Q: The target is large ribosomal subunit protein bL21 from Rhodopirellula baltica.

Target sequence: MYAIFVDGGRQYRVEPGMELDVDYRDIAAGENLKFETVLAVGAEDGLKLGAPTLDGVSVSASVLGMSQDKKIYIQKFRRRKHSKKRTGHRQKNTRIRIEEIAGV

Starting minibinder: SRMERIVMYNQFRLNLVAELTREFVMLKRRGALSGRKRRFFRSMRISLRPLIRNAKREAKAARRSDPRNARKLRAIIRKMEHDLRLAQ

Folding the sequences together gives this model.
């Protein structure tokens, strides 16, 4: 059984036990998240598609911690004089484990 | 806007349906469609048809008020109809 949920404008296909990164939020490791914008649930013999979402369906997850992607350098180009900064940007993420697809 | 949300949700739906349609085509080609898988893809087709009809109504209704998003939605609809034909 899997679900498709939307969080932060991103679509995720998940199954219980799966680990993935989602958009950062300030929640400590060991705490729980619930995703209520579920577009679809797939099982062995059936698919439920939302119109546009499935009411009463949610995906629960536990937080494993914060993660960071590789540092991304954003270089600013000068047109007449110097730009004084090259700014490193590291994308923060929240690492989660999918616990349950509920309401199915 | 309302039309932007409609386009967004239909794009998400297309992403899923396209992947599932590729799986159907592969399984059918290999003679590996089980009874459970046949019921699954039938369920997909039954669920999808009314959603396509609704998306067509929304695209038609927005033709004059939001022509850019209406065009985007029509393109998504065409792709979903193509997948529906393949998944038979």
């Amino acid at each position: 059984m899997y679900a498709i949920f939307v969080d932060g404008g991103r679509q995720y296909r998940v199954e219980p036990g799966m680990e993935l990164d989602v958009d950062y939020r300030d929640i400590a490791a060991g705490e729980n998240l619930k995703f209520e914008t579920v577009l679809a649930v797939g099982a062995e013999d059936g698919l439920k598609l939302g119109a546009p979402t499935l009411d009463g369906v949610s995906v629960s997850a536990s937080v494993l911690g914060m993660s960071q992607d590789k540092k991304i350098y954003i270089q600013k180009f000068r047109r007449r004089k110097h730009s004084k900064k090259r700014t490193g940007h590291r994308q923060k993420n929240t690492r989660i484990r999918i616990e349950e697809i509920a309401g199915v | 806007s309302r039309m932007e949300r409609i386009v967004m949700y239909n794009q998400f739906r297309l992403n899923l349906v396209a992947e599932l349609t590729r799986e159907f085509v592969m399984l059918k080609r290999r003679g590996a469609l089980s009874g459970r898988k046949r019921r699954f893809f039938r369920s997909m087709r039954i669920s999808l048809r009314p959603l396509i009809r609704n998306a067509k109504r929304e695209a038609k209704a927005a033709r004059r008020s939001d022509p850019r998003n209406a065009r985007k939605l029509r393109a998504i609809i065409r792709k979903m109809e193509h997948d529906l034909r393949l998944a038979q």

A: All structures and outcomes here come from computation, and none from laboratory measurement.

Q: What do the binder mutations Y9→R and A87→L do together?

A: Predicted binding is greatly reduced. Binder Y9, on helix 1, rests against target L39, P52 and T53, while A87, on helix 3, has no stable contact. The variant cannot be placed reliably on the target. Trading an aromatic ring for a charge on a largely nonpolar patch is the likelier cause, though the pair does not isolate it.

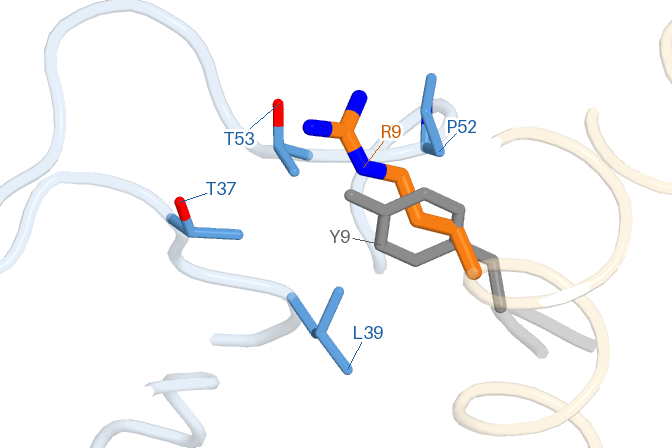
Y9→R beside target T37, L39, P52 and T53, with the old side chain gray, the new one orange and target residues blue. Dashes in these pictures mark polar contacts in a single prediction; the discussion ignores those that don't recur across predictions.

Q: How about M44→V with A61→K?

A: This variant ranks far lower, and its binding position is uncertain. Both sites are on helix 2, where M44 touches target L47 and A61 has no consistent partner. Valine is shorter than methionine and less suited to a helix, so it may be responsible, but the lysine could contribute.

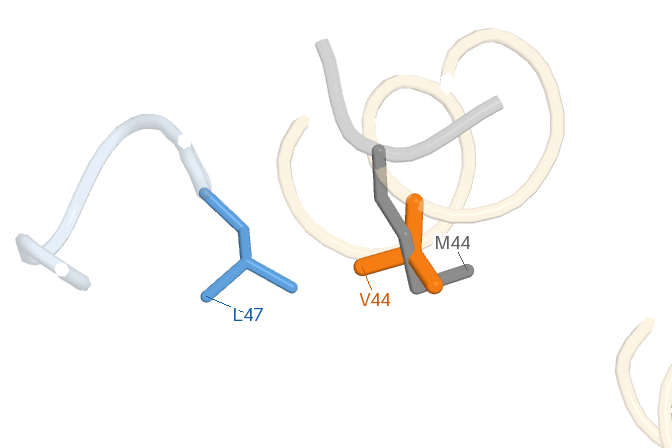
M44→V with target L47.

Q: And S47→Y alone?

A: It is expected to hurt badly. The binder's small serine, on helix 2, lies against target L49. With tyrosine, no dependable complex emerges, which suggests there is too little room for a bulky ring.

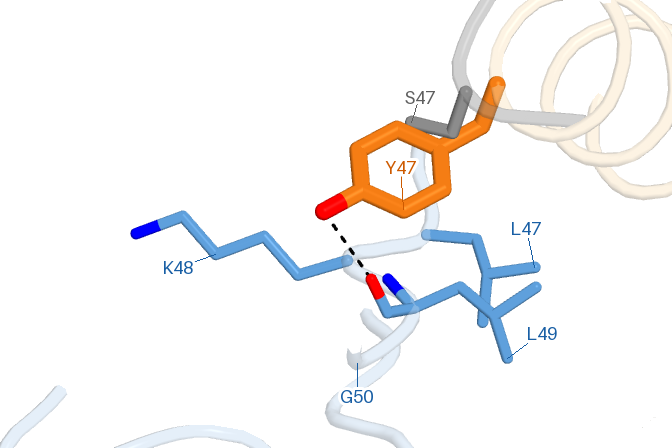
S47→Y near target L47, K48, L49 and G50.

Q: What happens with Y9→E?

A: Predicted binding is sharply reduced, and the new contacts cannot be read with confidence. Glutamate probably cannot cover target L39, P52 and T53 as the ring does, and burying a charge is costly. That reading also fits the earlier arginine.

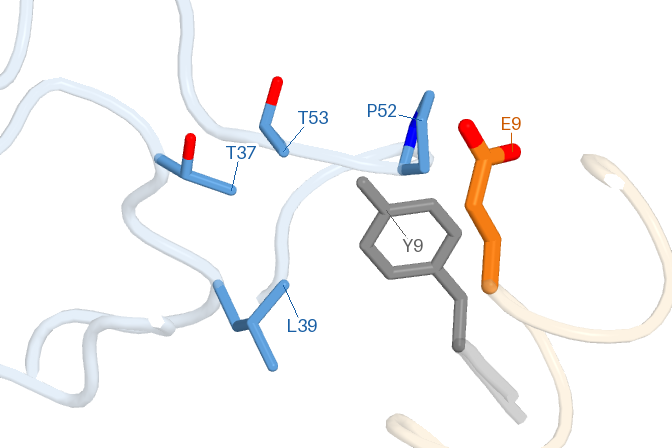
Y9→E near target T37, L39, P52 and T53.

Q: How does F12→S fare?

A: It ranks lower. Binder F12, on helix 1, spans target V6, G9, Q11 and L39, with a backbone hydrogen bond to Q11. Serine touches and hydrogen-bonds to Q11 only, and binder N15 loses its own bond to that residue. The smaller nonpolar footprint plausibly explains the drop.

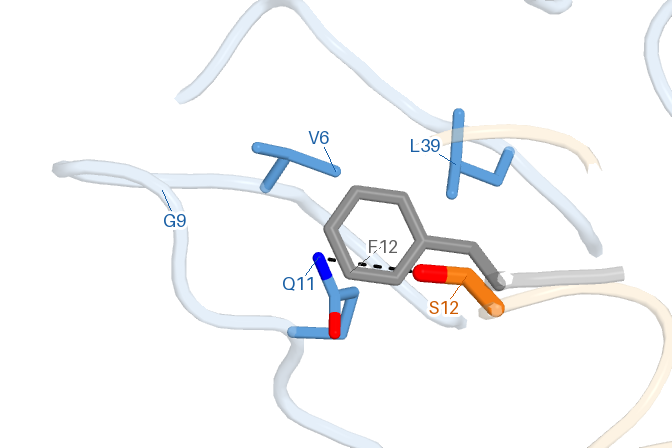
F12→S beside target V6, G9, Q11 and L39.

Q: What about G35→K with M44→V?

A: By the model, this variant is much less likely to bind, and it has no trustworthy placement. Binder G35, on helix 2, has no lasting target contact to lose. Suspicion again falls on removing the methionine from target L47, although valine again comes with a new lysine.

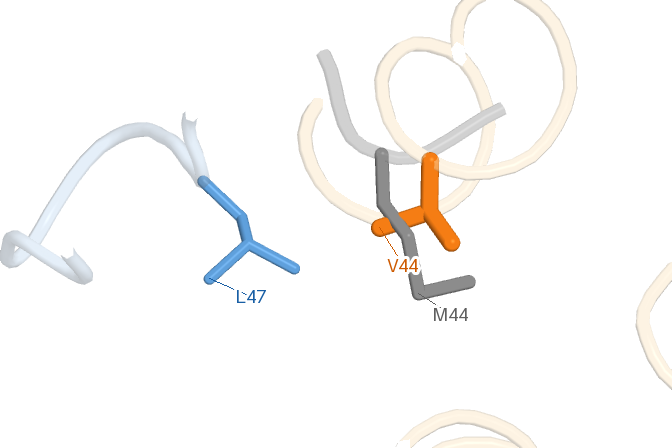
M44→V next to target L47.

Q: And R13→L with M44→A?

A: The pair ranks far lower, with no reliable bound structure. In the incumbent, binder R13 on helix 1 hydrogen-bonds to the backbone of target G50, and binder M44 meets target L47. Alanine could leave a gap there, but this variant cannot apportion the blame.

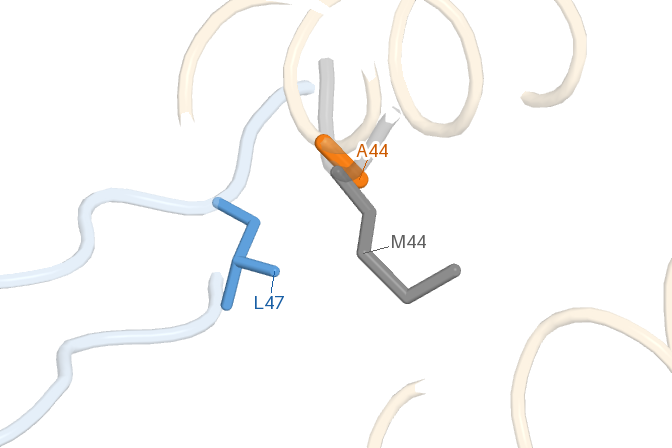
M44→A with target L47.

Q: What does L16→K do?

A: It is expected to hurt greatly. Binder L16, on helix 1, contacts target I4 on a hydrophobic stretch of strand. The lysine variant's position is unresolved, possibly because its charge would be shut away from water among nonpolar side chains.

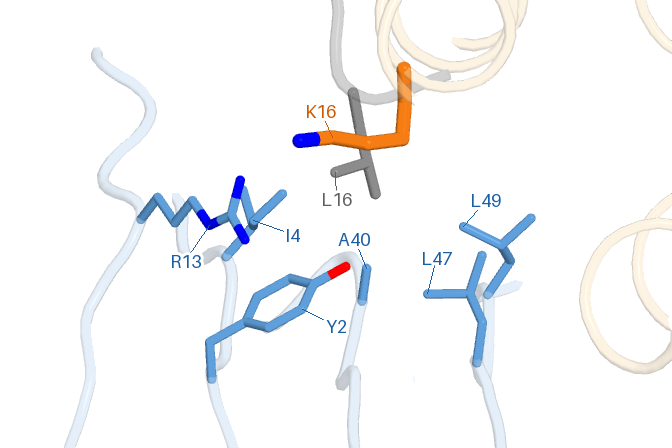
L16→K among target Y2, I4, R13, A40, L47 and L49.

Q: How does F12→I compare?

A: Predicted binding is essentially unchanged, so the starting design remains the incumbent. Isoleucine keeps target Q11 and L39 but gives up V6 and G9, which binder Y9 and M8 respectively pick up. Those neighbours may compensate, even as some other contacts lapse.

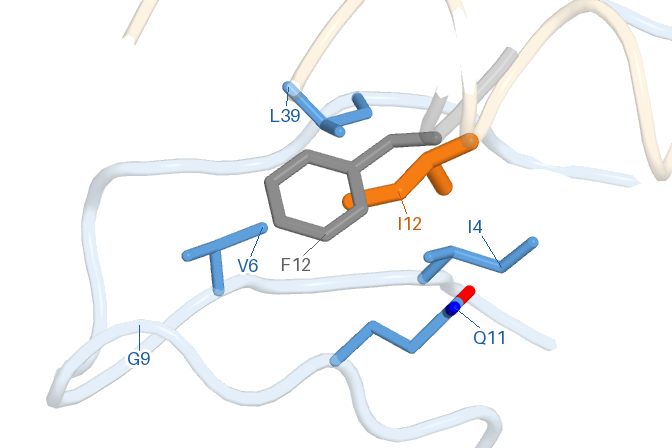
F12→I near target I4, V6, G9, Q11 and L39.

Q: And L16→F?

A: Predicted binding is improved, and this variant becomes the incumbent. Where leucine meets only target I4, phenylalanine also reaches L39, A40 and L49. Binder F40 gains a backbone-to-backbone hydrogen bond with target D45 as well. The larger ring seems to cover more of a hydrophobic surface, consistent with lysine's poor showing.

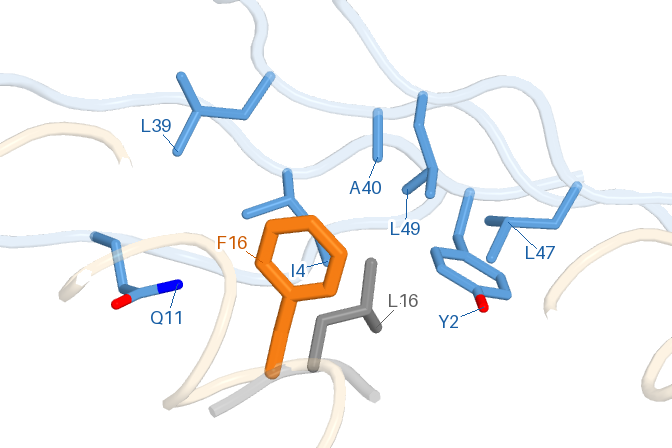
L16→F among target Y2, I4, Q11, L39, A40, L47 and L49.

Q: With F16 in place, what does M44→V do alone?

A: It ranks far lower. Valine still touches target L47, but binder R36 and R39 lose contact with target D45, including the salt bridge from R39. This mutation is therefore enough for a large predicted loss. Its short, branched side chain may change how helix 2 sits, so a retained contact need not mean an equivalent fit.

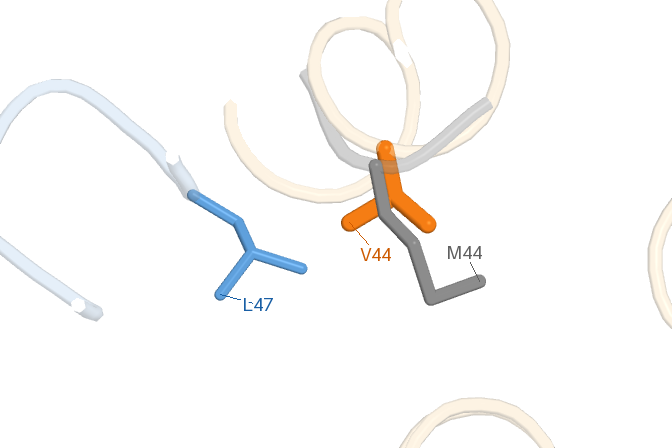
M44→V beside target L47.

Q: What about N10→S with A75→K?

A: Predicted binding is strongly reduced. Neither site, on helices 1 and 3 respectively, holds a target contact before or after. Elsewhere, hydrogen bonds to target Q11 disappear and binder F16 leaves target L39, while other contacts form. These mixed shifts do not explain so large a drop.

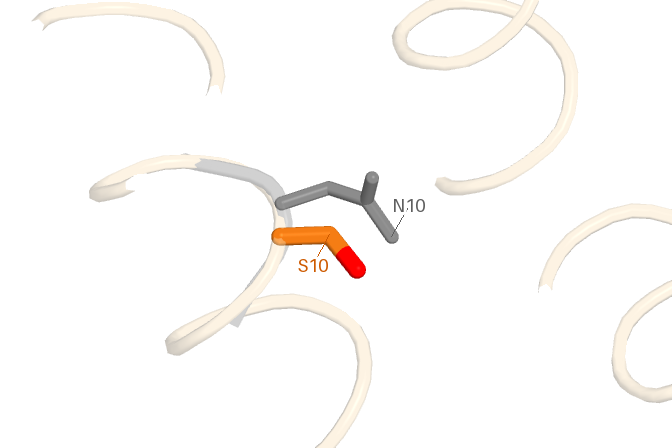
N10→S, with no target residue near enough to draw.

Q: How do R13→L and A55→L fare?

A: They are expected to help greatly, and both join F16 in the new incumbent. Binder L13 exchanges arginine's hydrogen bond to the target G50 backbone for nonpolar contact with target L39 and P52. Binder M8, Y9 and N10 gain contacts too, although the hydrogen bonds from F12 and N15 to target Q11 go.

Better hydrophobic packing is a plausible reason, but L55, without steady target contact, might also help by supporting helix 2. In hindsight, M44→A looks the likelier problem in the earlier pairing with R13→L.

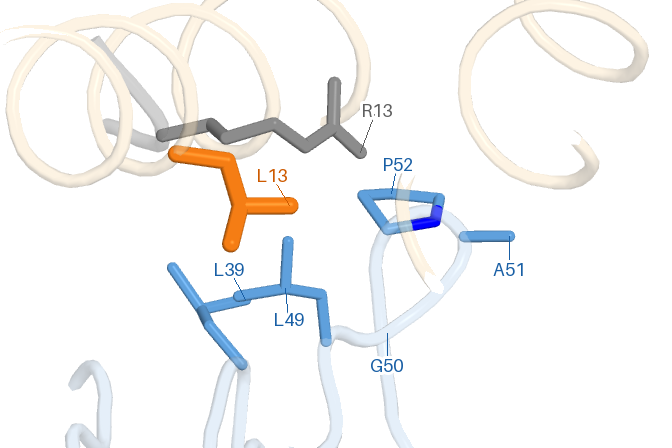
R13→L near target L39, L49, G50, A51 and P52.

Q: What follows from L20→F with F40→D?

A: The variant is less likely to bind, by the model. On helix 1, F20 makes fuller contact with target L47 than leucine does. On helix 2, F40 lies along target E44, D45, G46 and L47, whereas aspartate keeps only L47, hydrogen-bonding to its backbone. Lost coverage and a negative charge near an acidic loop may outweigh any gain, though neither mutation is tested alone.

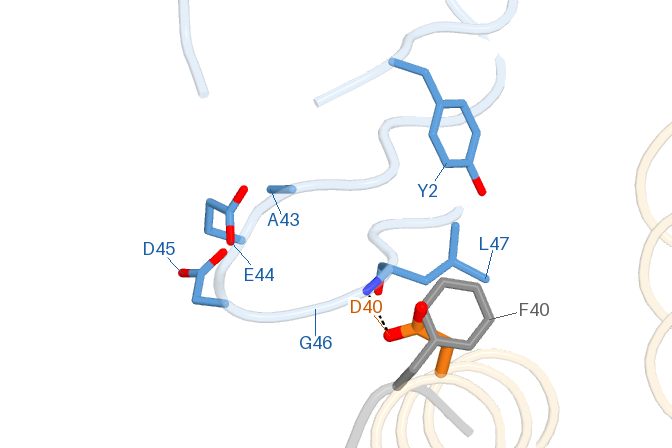
F40→D beside target Y2 and the stretch from A43 to L47.

Q: And F12→L with F40→Y?

A: Together they rank far lower. Binder L12 retains target V6, Q11 and L39. Binder Y40 gains a hydrogen bond to target Y2 but loses the contact with E44 and the backbone bond to D45. These modest changes do not clearly account for the result, and either mutation could be responsible.

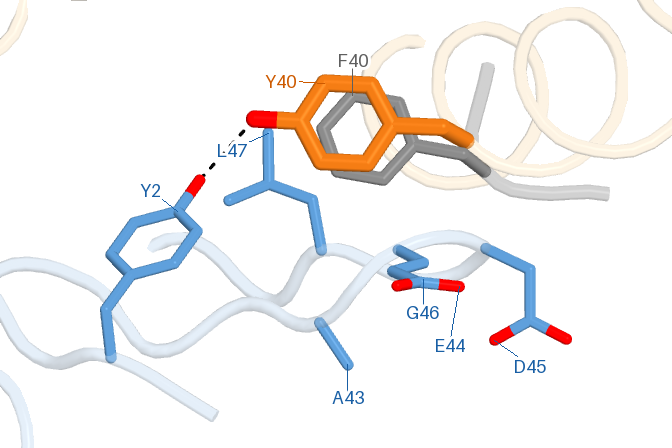
F40→Y with target Y2 and residues A43 through L47.

Q: What do F12→S and L48→M do?

A: Predicted binding is about unchanged, and the incumbent stays. Serine again keeps only target Q11, with a hydrogen bond. On helix 2, M48 merely grazes target L49, which leucine contacts more fully, while binder N54 settles against target A51. Since F12→S hurts in the starting design, perhaps F16 and L13 now make that ring less necessary, though compensation by M48 is also possible.

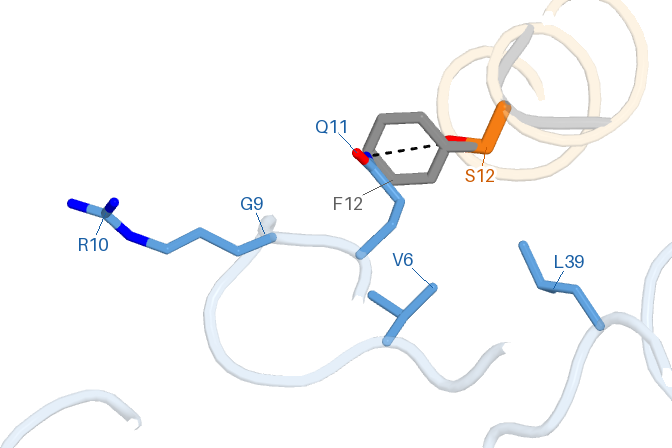
F12→S near target V6, G9, R10, Q11 and L39.

Q: How about L13→Y with N54→A?

A: This pair is expected to hurt severely. Binder Y13 keeps target L39 and P52, adds L49, and hydrogen-bonds to the backbone of L39, G50 and P52. On helix 2, alanine removes the bond from binder N54 to the target A51 backbone. The salt bridge between binder E19 and target R13 also breaks. The bulkier ring may displace its neighbours, or the asparagine may matter; either way, the new hydrogen bonds do not bring a higher rank.

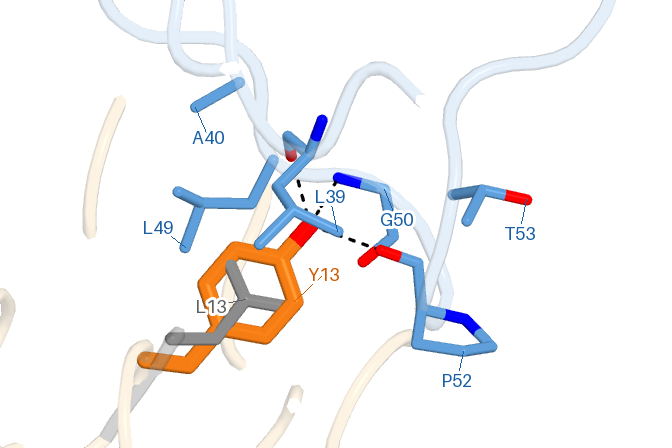
L13→Y among target L39, A40, L49, G50, P52 and T53.

Q: Which design ranks highest overall?

A: The incumbent carrying R13→L, L16→F and A55→L. Its predicted binding is far better than the start's, and its interface is modelled with confidence.

Final sequence: SRMERIVMYNQFLLNFVAELTREFVMLKRRGALSGRKRRFFRSMRISLRPLIRNLKREAKAARRSDPRNARKLRAIIRKMEHDLRLAQ

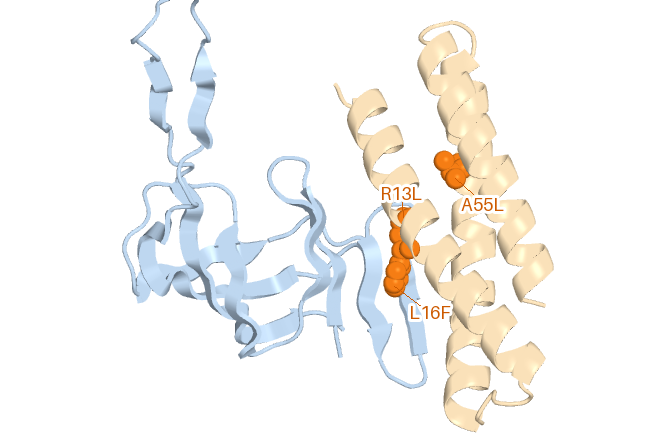
The final complex, with the target pale blue, the binder pale orange and the changed side chains L13, F16 and L55 as orange spheres.

Q: What does this target want from a binder?

A: The predictions favor hydrophobic coverage of target I4, V6, L39, L47, L49 and P52. Binder helix 1 supplies much of it through aromatic rings at 9 and 16 and leucine at 13, the last supported only alongside L55. Position 12 is more flexible, accepting isoleucine in the starting design and serine in one later pairing.

On helix 2, they favor methionine at 44, a small residue at 47 and probably phenylalanine at 40. Polar contacts complete the modelled interface: binder E19, R36 and R39 form salt bridges with target R13, E44 and D45 respectively, while binder S43, S47 and N54 hydrogen-bond to the target backbone.

They disfavor charge at binder positions 9 and 16, short side chains at 44 and a bulky ring at 47. Aspartate or tyrosine at 40 and tyrosine at 13 also look unfavorable, though that evidence comes only from paired mutations.